The target was RimI, a ribosomal protein S18 acetylase from Bacillales: MIEVKRGLPEHVERISKVCIEGRQAAIGHIKSPENLRRYNKIFYNYDRIHRELDEANGWDGYFVALDNGQVVGAIGGGMIDKDKSEVYVLYLDPKRRREGIGTRLLNHLTDIQRNKGAKEQWVSVLKGNDKGIPFYEAKGFHFVREKDAYGNIEGEDYISLRYRREI

The starting binder was a nanobody, numbered sequentially along its chain: EVKLVESGGGLVQPGGSLRLSCAASGSFVFAAAMGWYRQTPGKQRDLVADITDDGDTKYGDSVKGRFTISRDNTKNTVYLQMNSLKPEDTAVYYCYGVAYGDNAYWGQGTQVTVSS

Predicted complex (target, then binder):
Amino acid sequence: MIEVKRGLPEHVERISKVCIEGRQAAIGHIKSPENLRRYNKIFYNYDRIHRELDEANGWDGYFVALDNGQVVGAIGGGMIDKDKSEVYVLYLDPKRRREGIGTRLLNHLTDIQRNKGAKEQWVSVLKGNDKGIPFYEAKGFHFVREKDAYGNIEGEDYISLRYRREI
Amino acid sequence: EVKLVESGGGLVQPGGSLRLSCAASGSFVFAAAMGWYRQTPGKQRDLVADITDDGDTKYGDSVKGRFTISRDNTKNTVYLQMNSLKPEDTAVYYCYGVAYGDNAYWGQGTQVTVSS
């Protein structure tokens, strides 16, 4: 039975692992190994994830999908304006895709954001992410614009795609 | 919404110094990394320096040894100390912050001009 709830300190290491492995599976063919390692060090280290379990200004917390107590997916996001929200992180164990886990995580976060007053929800997806783009499109997200991705410096031209939906 | 506000640009003679500041407000996600890029007309933005919330730094090759980045996490502010300035350092300097999803947030930019 899959349960979705706020992450707890005992989940921190598994949240990190799921996000790192999920991101590798989704965009490892696009981003260089050096770029991926730097991103993971910044965002998916244990101390940061521990701090991000709790709500803060512009951040709702980390939420996890548990299968018999084991973390198989994680989501995080936050309000970016009084009526706009963002899904910042959504990753699954790569071996657990196509079971509706991503939808359950998204619905959980969306309910939280709707209760905070969000009327539209945003997400950034790297151009070429063949797993993430169809998922968000199926959930009613529509493309809005391109923008430069993090770490685009000398010789890099990665592109982030901004999507949104009404909620 | 996240806002990044740069200050400290201006006109300075070659060999001089300037100190840029950038304050972030709004979202906690910028606590992960902040920094500067610079741009001259007709060219792509180049990394100048960035710094993580635990103090790791990265510098562009052309500024190593002359520029120093630092941050005050209590004020969500980063500083760029620019010494031994050269005419080649003339550019618009943009503060940036790193967000999840490979998203970057940018300030409006501050002009630095190095000229006799």
């Amino acid at each position: 039975m899959i349960e979705v709830k706020r992450g707890l300190p005992e989940h921190v290491e598994r949240i990190s692992k799921v996000c790192i492995e999920g991101r590798q599976a989704a965009i490892g063919h696009i981003k260089s190994p050096e770029n991926l390692r730097r991103y993971n060090k910044i965002f998916y280290n244990y101390d940061r994830i521990h701090r991000e379990l709790d709500e803060a200004n512009g951040w709702d917390g980390y939420f996890v999908a548990l299968d018999n107590g084991q973390v198989v997916g994680a989501i995080g996001g936050g309000m970016i304006d009084k009526d706009k929200s963002e899904v910042y992180v959504l990753y699954l164990d790569p071996k657990r895709r196509r079971e509706g886990i991503g939808t359950r995580l998204l619905n959980h976060l969306t309910d939280i954001q709707r209760n905070k007053g969000a009327k539209e929800q945003w997400v950034s997806v790297l151009k070429g992410n063949d797993k993430g783009i169809p998922f968000y499109e199926a959930k009613g997200f529509h493309f809005v614009r391109e923008k430069d991705a993090y770490g685009n410096i000398e010789g890099e031209d990665y592109i982030s795609l901004r999507y949104r939906r009404e909620i | 919404e996240v806002k990044l506000v740069e200050s400290g640009g201006g006109l300075v003679q070659p060999g001089g110094s300037l100190r840029l500041s950038c304050a972030a407000s709004g979202s906690f996600v910028f606590a992960a990394a902040m920094g500067w890029y610079r741009q001259t007309p007709g060219k792509q933005r180049d990394l100048v320096a960035d710094i993580t919330d635990d103090g790791d730094t990265k510098y562009g090759d052309s500024v190593k040894g002359r520029f120093t980045i630092s941050r005050d996490n209590t004020k969500n502010t980063v500083y760029l100390q620019m010494n031994s300035l050269k005419p080649e350092d003339t550019a618009v300097y943009y503060c940036y912050g790193v967000a999840y999803g490979d998203n970057a947030y940018w300030g409006q930019g501050t002009q630095v001009t190095v000229s006799s």

The site combined a helical face of the target, bearing R38, Y39, I42, F43 and E52, with strand residues such as Y88 and K147 and a loop containing Y150. The nanobody met the helices with CDR2 and set CDR3 among the aromatic residues. All structures and outcomes were computed, so every statement about binding is a prediction from a modelled interface, not a measurement. Each variant was built on, and compared with, the best design so far, called the working design.

Variant 1, A32N+D102M, was predicted to be a far worse binder. In CDR1, A32 had rested against the target's F43, and in CDR3, D102 had formed a salt bridge with the target's K31. The mutations put a polar amide beside an aromatic ring and removed a charge pairing. Either could have been costly, but the variant could not be placed reliably.

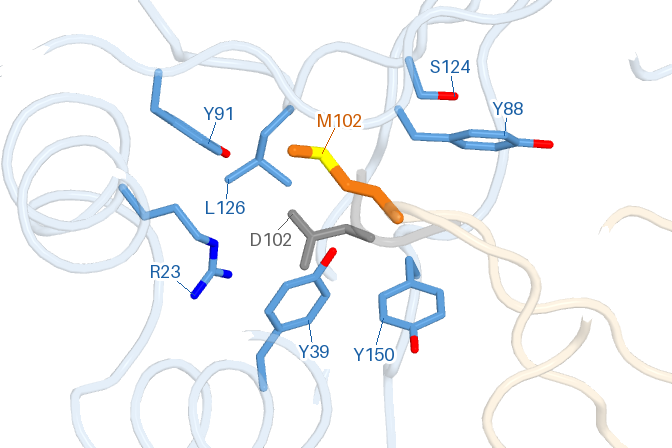
D102M near the target's R23, Y39 and Y150, with the old side chain in gray, the new one in orange and target residues in blue. In every panel, a dashed line is a polar contact in that particular model; the description keeps to bonds found in a majority of the models.

With F30R+D50E, the modelled complex was more stable. In CDR2, E50 kept the aspartate's salt bridge to the target's R38 and added a hydrogen bond to Y150, plausibly because its extra methylene let it reach both. In CDR1, F30 had made no consistent contact, and R30 lay near the target's like-charged R48. The contacts pointed to E50, although the mutations were not separated. Both entered the working design.

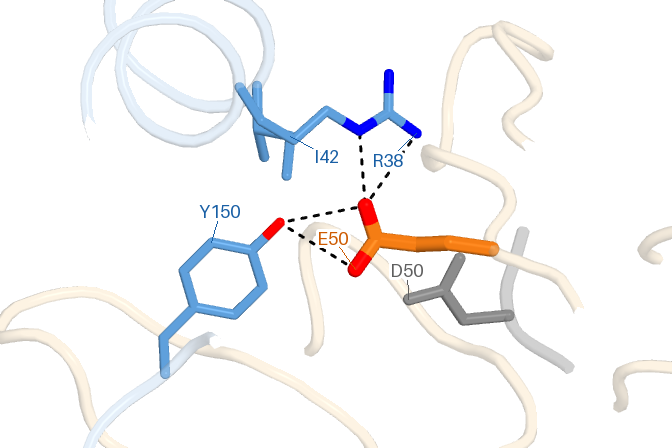
D50E with the target's R38, I42 and Y150.

The binder bearing G101M+A104H was predicted to engage the target far less tightly. These CDR3 positions had made backbone hydrogen bonds to the target's Y39 and K147, respectively. Both bonds gave way to side-chain contacts, M101 with the target's R23, Y39, F43 and Y44, and H104 with Y150. The binder's D102 also lost its bonds to R23 and Y39. The added bulk may have disturbed the loop's polar anchoring.

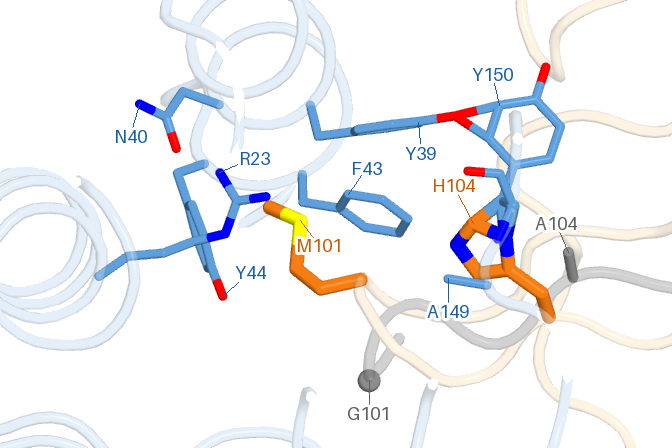
G101M+A104H among the target's R23, Y39, F43, Y44 and Y150.

According to the model, V29I+E50D+Y100R+G101N lowered affinity sharply. No dependable placement emerged. The binder's Y100 had been enclosed by the target's F43, Y44, W59, Y88 and V89, with hydrogen bonds to E52 and Y62, and arginine may have fitted that pocket poorly. However, the variant also shortened E50 and enlarged both G101 and the peripheral V29, so no single cause could be assigned.

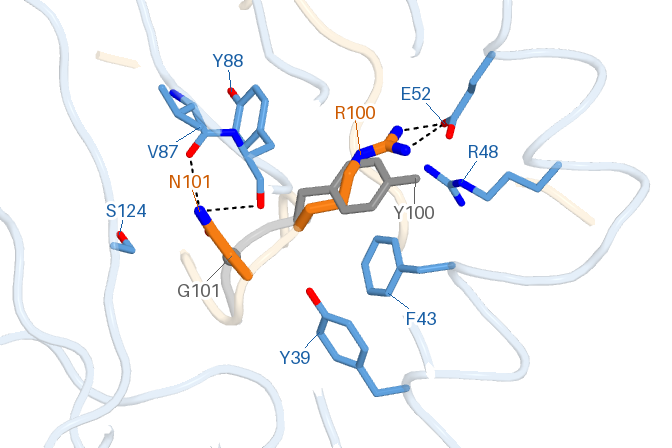
Y100R+G101N near the target's Y39, F43, E52 and Y88.

Variant 5, G101N+A104M, was predicted to be a better binder. Here both positions kept their backbone hydrogen bonds to the target's Y39 and K147. N101 added a hydrogen bond to the backbone of the target's Y88 and lay against Y88 and S124, while M104 covered A149 and Y150. A compact amide and a flexible hydrophobic chain apparently extended the interface while preserving those anchors, although the binder's D102 lost its bond to Y39. Both mutations were carried forward.

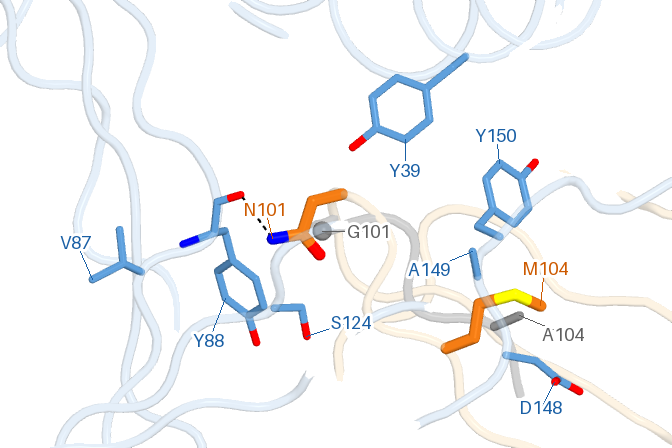
G101N+A104M with the target's Y39, Y88, S124, A149 and Y150.

Given F28L+A33G+D53N+A99P, the complex was expected to be much less stable. The binder's F28 had spread across the target's G58, M79, I80 and D81, A33 had grazed Y150, D53 had paired with R48, and A99 had touched Y88. The variant had no trustworthy pose. The loss of a ring, the loss of a charge, or the backbone effects of glycine and proline could each have contributed.

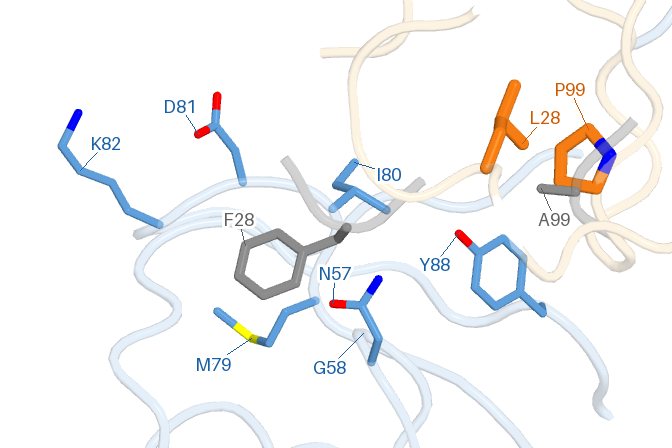
F28L+A99P, laid onto the earlier design's pose, near the target's G58, M79, I80 and Y88.

The binder carrying A32L+Y100K+D102E+N103D engaged the target more tightly in the model. K100 retained most of the tyrosine's neighbours in the target (F43, W59, Y88 and V89) and replaced its hydrogen bond to E52 with a salt bridge, despite the nearby R48. Lysine offers a hydrocarbon stem for such walls and a charged tip for the acid.

E102 kept the salt bridges to the target's R23 and K31 and added backbone hydrogen bonds with Y39 and Y150. Where N103 had bonded to the target's E86 and K147, D103 bonded to S124 and S160 and paired with R162. L32 lost the alanine's contact with the target's F43. Better charge matching along CDR3 was a plausible explanation, though no mutation was isolated. All four joined the working design.

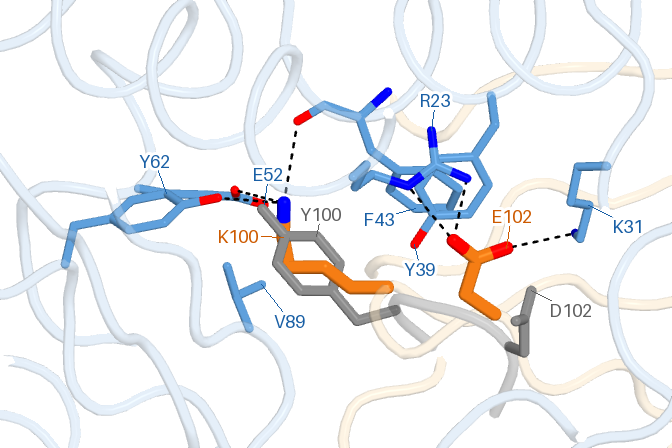
Y100K+D102E with the target's R23, K31, Y39, F43 and E52.

The computed effect of V29I+E50D was a large drop in affinity. I29 only brushed the target's N57, where valine had made no regular contact. D50 still paired with the target's R38 but lost the hydrogen bond to Y150, and the binder's D56 lost its own bridge to R38. This suggested that side-chain length mattered at position 50, though I29 could not be excluded.

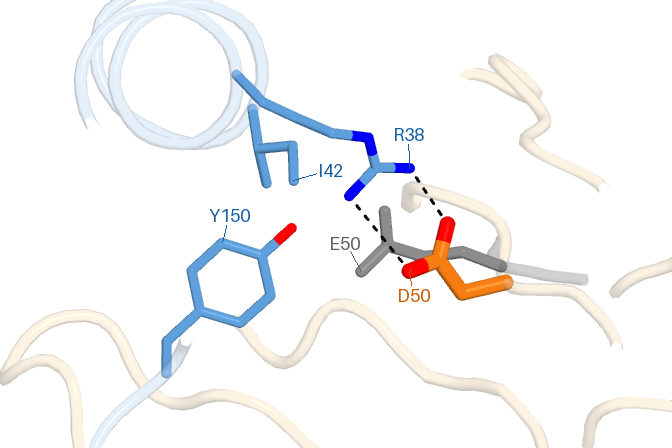
E50D beside the target's R38, I42 and Y150.

Variant 9, T52W+K58Y, was predicted to be a much poorer binder. In CDR2, W52 added the target's Y150 to the threonine's contact with I42, while Y58 touched R38 and I153 and removed a positive charge from beside R38. These changes looked favorable locally, but the pose shifted, and CDR1 lost contacts with the target's R48, W59 and Y88. The two rings may have been too bulky for the previous orientation.

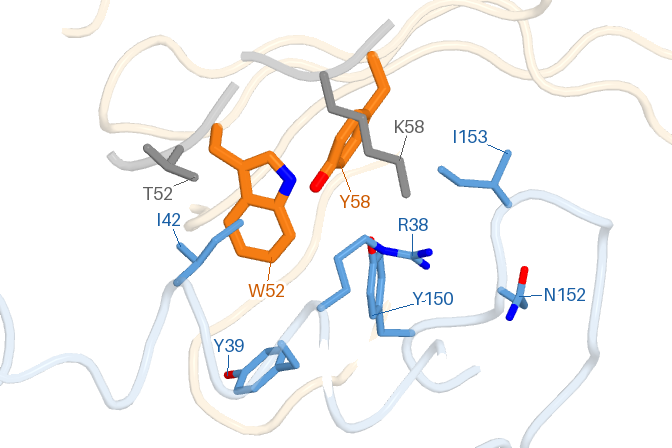
T52W+K58Y among the target's R38, I42, Y150 and I153.

With A31F+K58R, the complex was expected to be about as stable as before. R58 remained beside the target's like-charged R38 but gained hydrogen bonds to Y150 and the backbone of N152. F31 lost the alanine's backbone bond to the target's R48, and the binder's F28 moved from G58 and W59 toward M79, I80 and D81. Gains and losses may have cancelled, and the working design was unchanged.

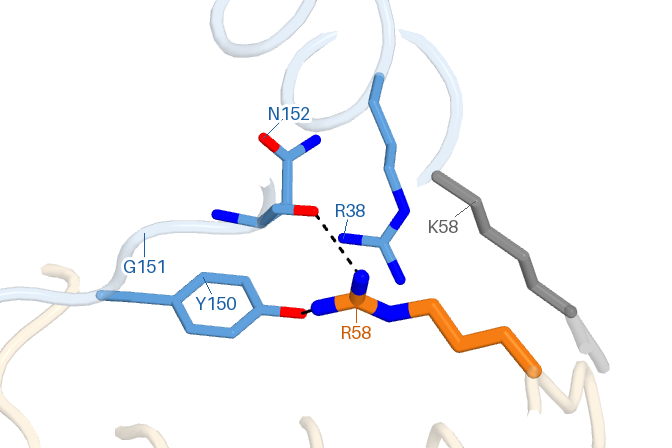
K58R near the target's R38, Y150 and N152.

The binder bearing E50D+K58R was predicted to engage the target less tightly. D50 again kept the bridge to the target's R38 without reaching Y150, and this time R58 formed no new hydrogen bonds. The binder also lost bonds to the target's R48, R51 and G151. Since K58R had been tolerated in another pairing, the shorter acid was the likelier cause.

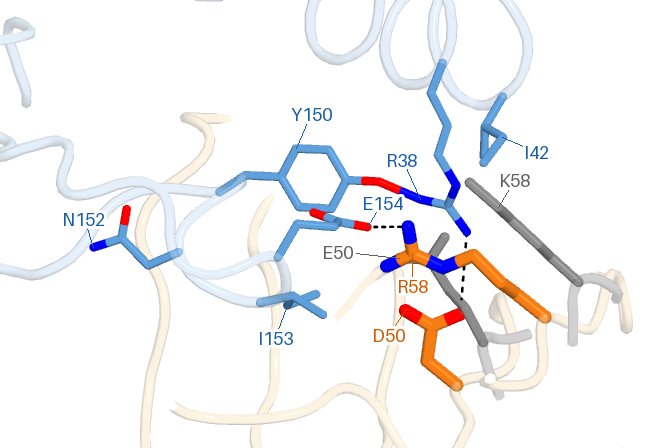
E50D+K58R with the target's R38, I42, Y150 and N152.

In the model, A31Q+T52I+K100H+D103Y greatly reduced affinity. H100 made only a hydrogen bond to the target's E52, where lysine had made a salt bridge, and lost contact with Y39 and F43. Y103 lay against the target's K147 and R162 without the aspartate's salt bridge or hydrogen bonds. Q31 lost the backbone bond to the target's R48, whereas I52 still touched I42. The two missing charge pairs offered a reasonable, unproven explanation.

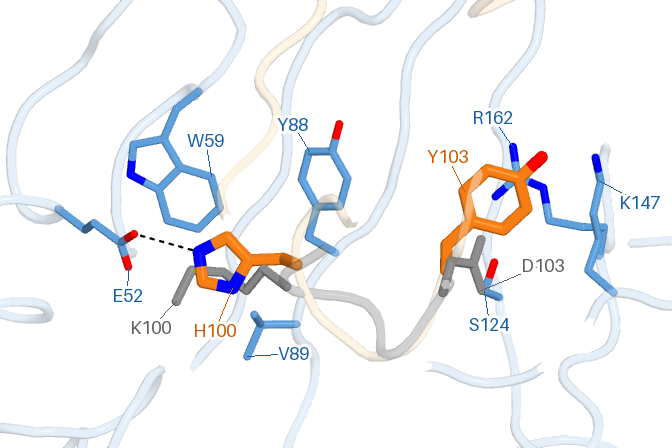
K100H+D103Y with the target's E52, W59, Y88, K147 and R162.

Variant 13, A33S+Y105D, was predicted to be a far weaker binder. At the end of CDR3, D105 formed a salt bridge with the target's K147, against which the tyrosine had rested, while S33 lost the alanine's contact with I42. The pose shifted, and CDR1 lost contacts with the target's G58, W59 and I80. The new charge pair apparently did not compensate for the lost packing.

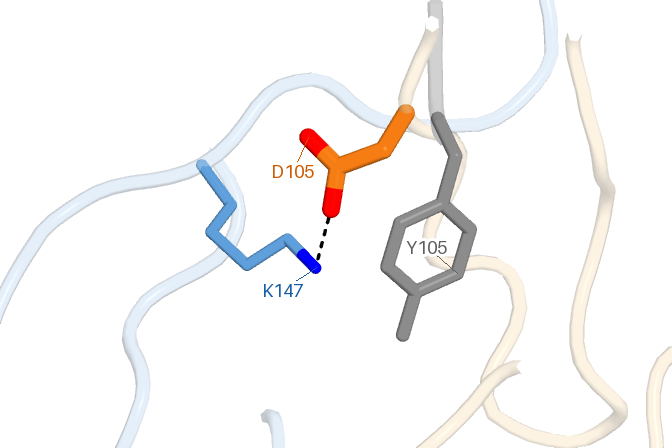
Y105D beside the target's K147.

With V98M+E102W+M104R+Y105D, the modelled complex was far less stable. No credible pose was obtained. The binder's V98 had fitted against the target's F43 and Y150, E102 had bridged R23 and K31, M104 had lain along D148 to Y150, and Y105 had touched K147. Removing the acid from between two basic residues was one plausible cost among several.

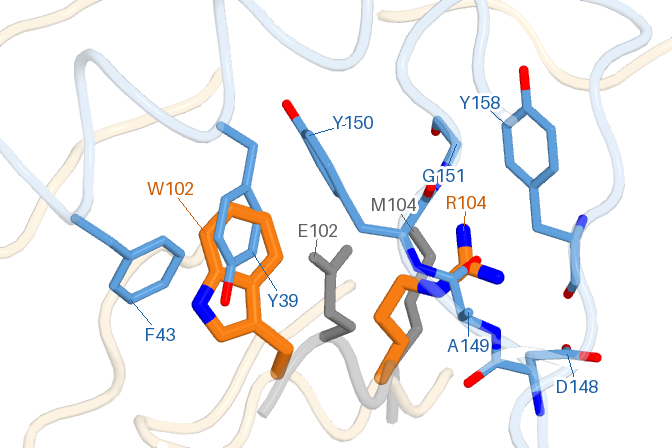
E102W+M104R, laid onto the earlier design's pose, near the target's Y39, F43, D148 and Y150.

The binder carrying S27Y+F28V+V98L+N101Q was expected to engage the target less tightly. Y27 touched the target's M79, I80 and D81 but lacked the serine's hydrogen bond to the I80 backbone. V28 made only glancing contacts where phenylalanine had met the target's G58, W59 and Y88. L98 kept the valine's partners, while Q101 lost the hydrogen bond that N101 made to the target's E86 in the working design. The smaller CDR1 side chain and longer amide may both have contributed.

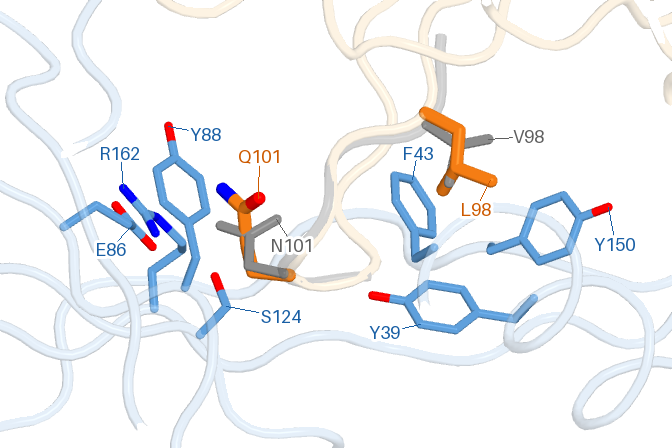
V98L+N101Q among the target's F43, E86, Y88, S124 and Y150.

The best design overall was therefore variant 7, which had a confidently modelled interface and was predicted to bind far better than the starting nanobody. It carried F30R+A32L+D50E+Y100K+G101N+D102E+N103D+A104M.

Its sequence was: EVKLVESGGGLVQPGGSLRLSCAASGSFVRALAMGWYRQTPGKQRDLVAEITDDGDTKYGDSVKGRFTISRDNTKNTVYLQMNSLKPEDTAVYYCYGVAKNEDMYWGQGTQVTVSS

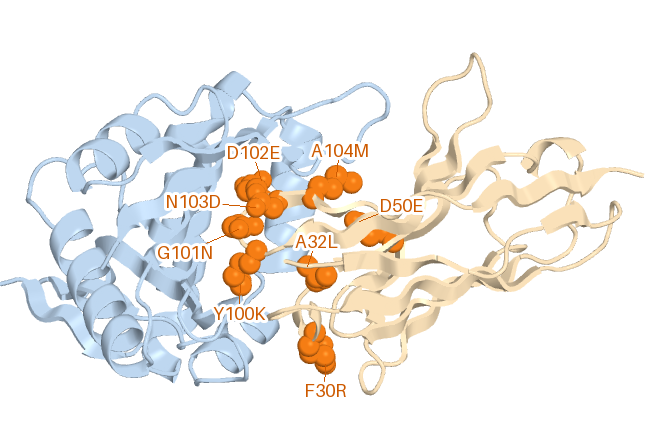
The final complex, with the target in pale blue, the binder in pale orange and side chains differing from the start as orange spheres.

The predictions favored a CDR3 matched to the target's charges: lysine at 100, reaching E52 through an aromatic pocket, glutamate at 102 for R23 and K31, and aspartate at 103 for R162. They also favored a compact amide at 101 and methionine at 104, lying along the target's Y150 loop with its backbone bonds intact. In CDR2, they preferred glutamate at 50, long enough to link the target's R38 and Y150, with the acids at 53, 54 and 56 facing target arginines. The binder's F28, A33, V98 and Y105 supplied the surrounding nonpolar contacts.

Because mutations were always combined, these preferences remained inferences. The predictions argued against shortening E50, removing the CDR3 charges, shrinking F28, lengthening the side chain at 101 beyond asparagine, or placing large rings at both 52 and 58. New contacts generally did not pay when they came with a shifted pose or the loss of existing polar anchors.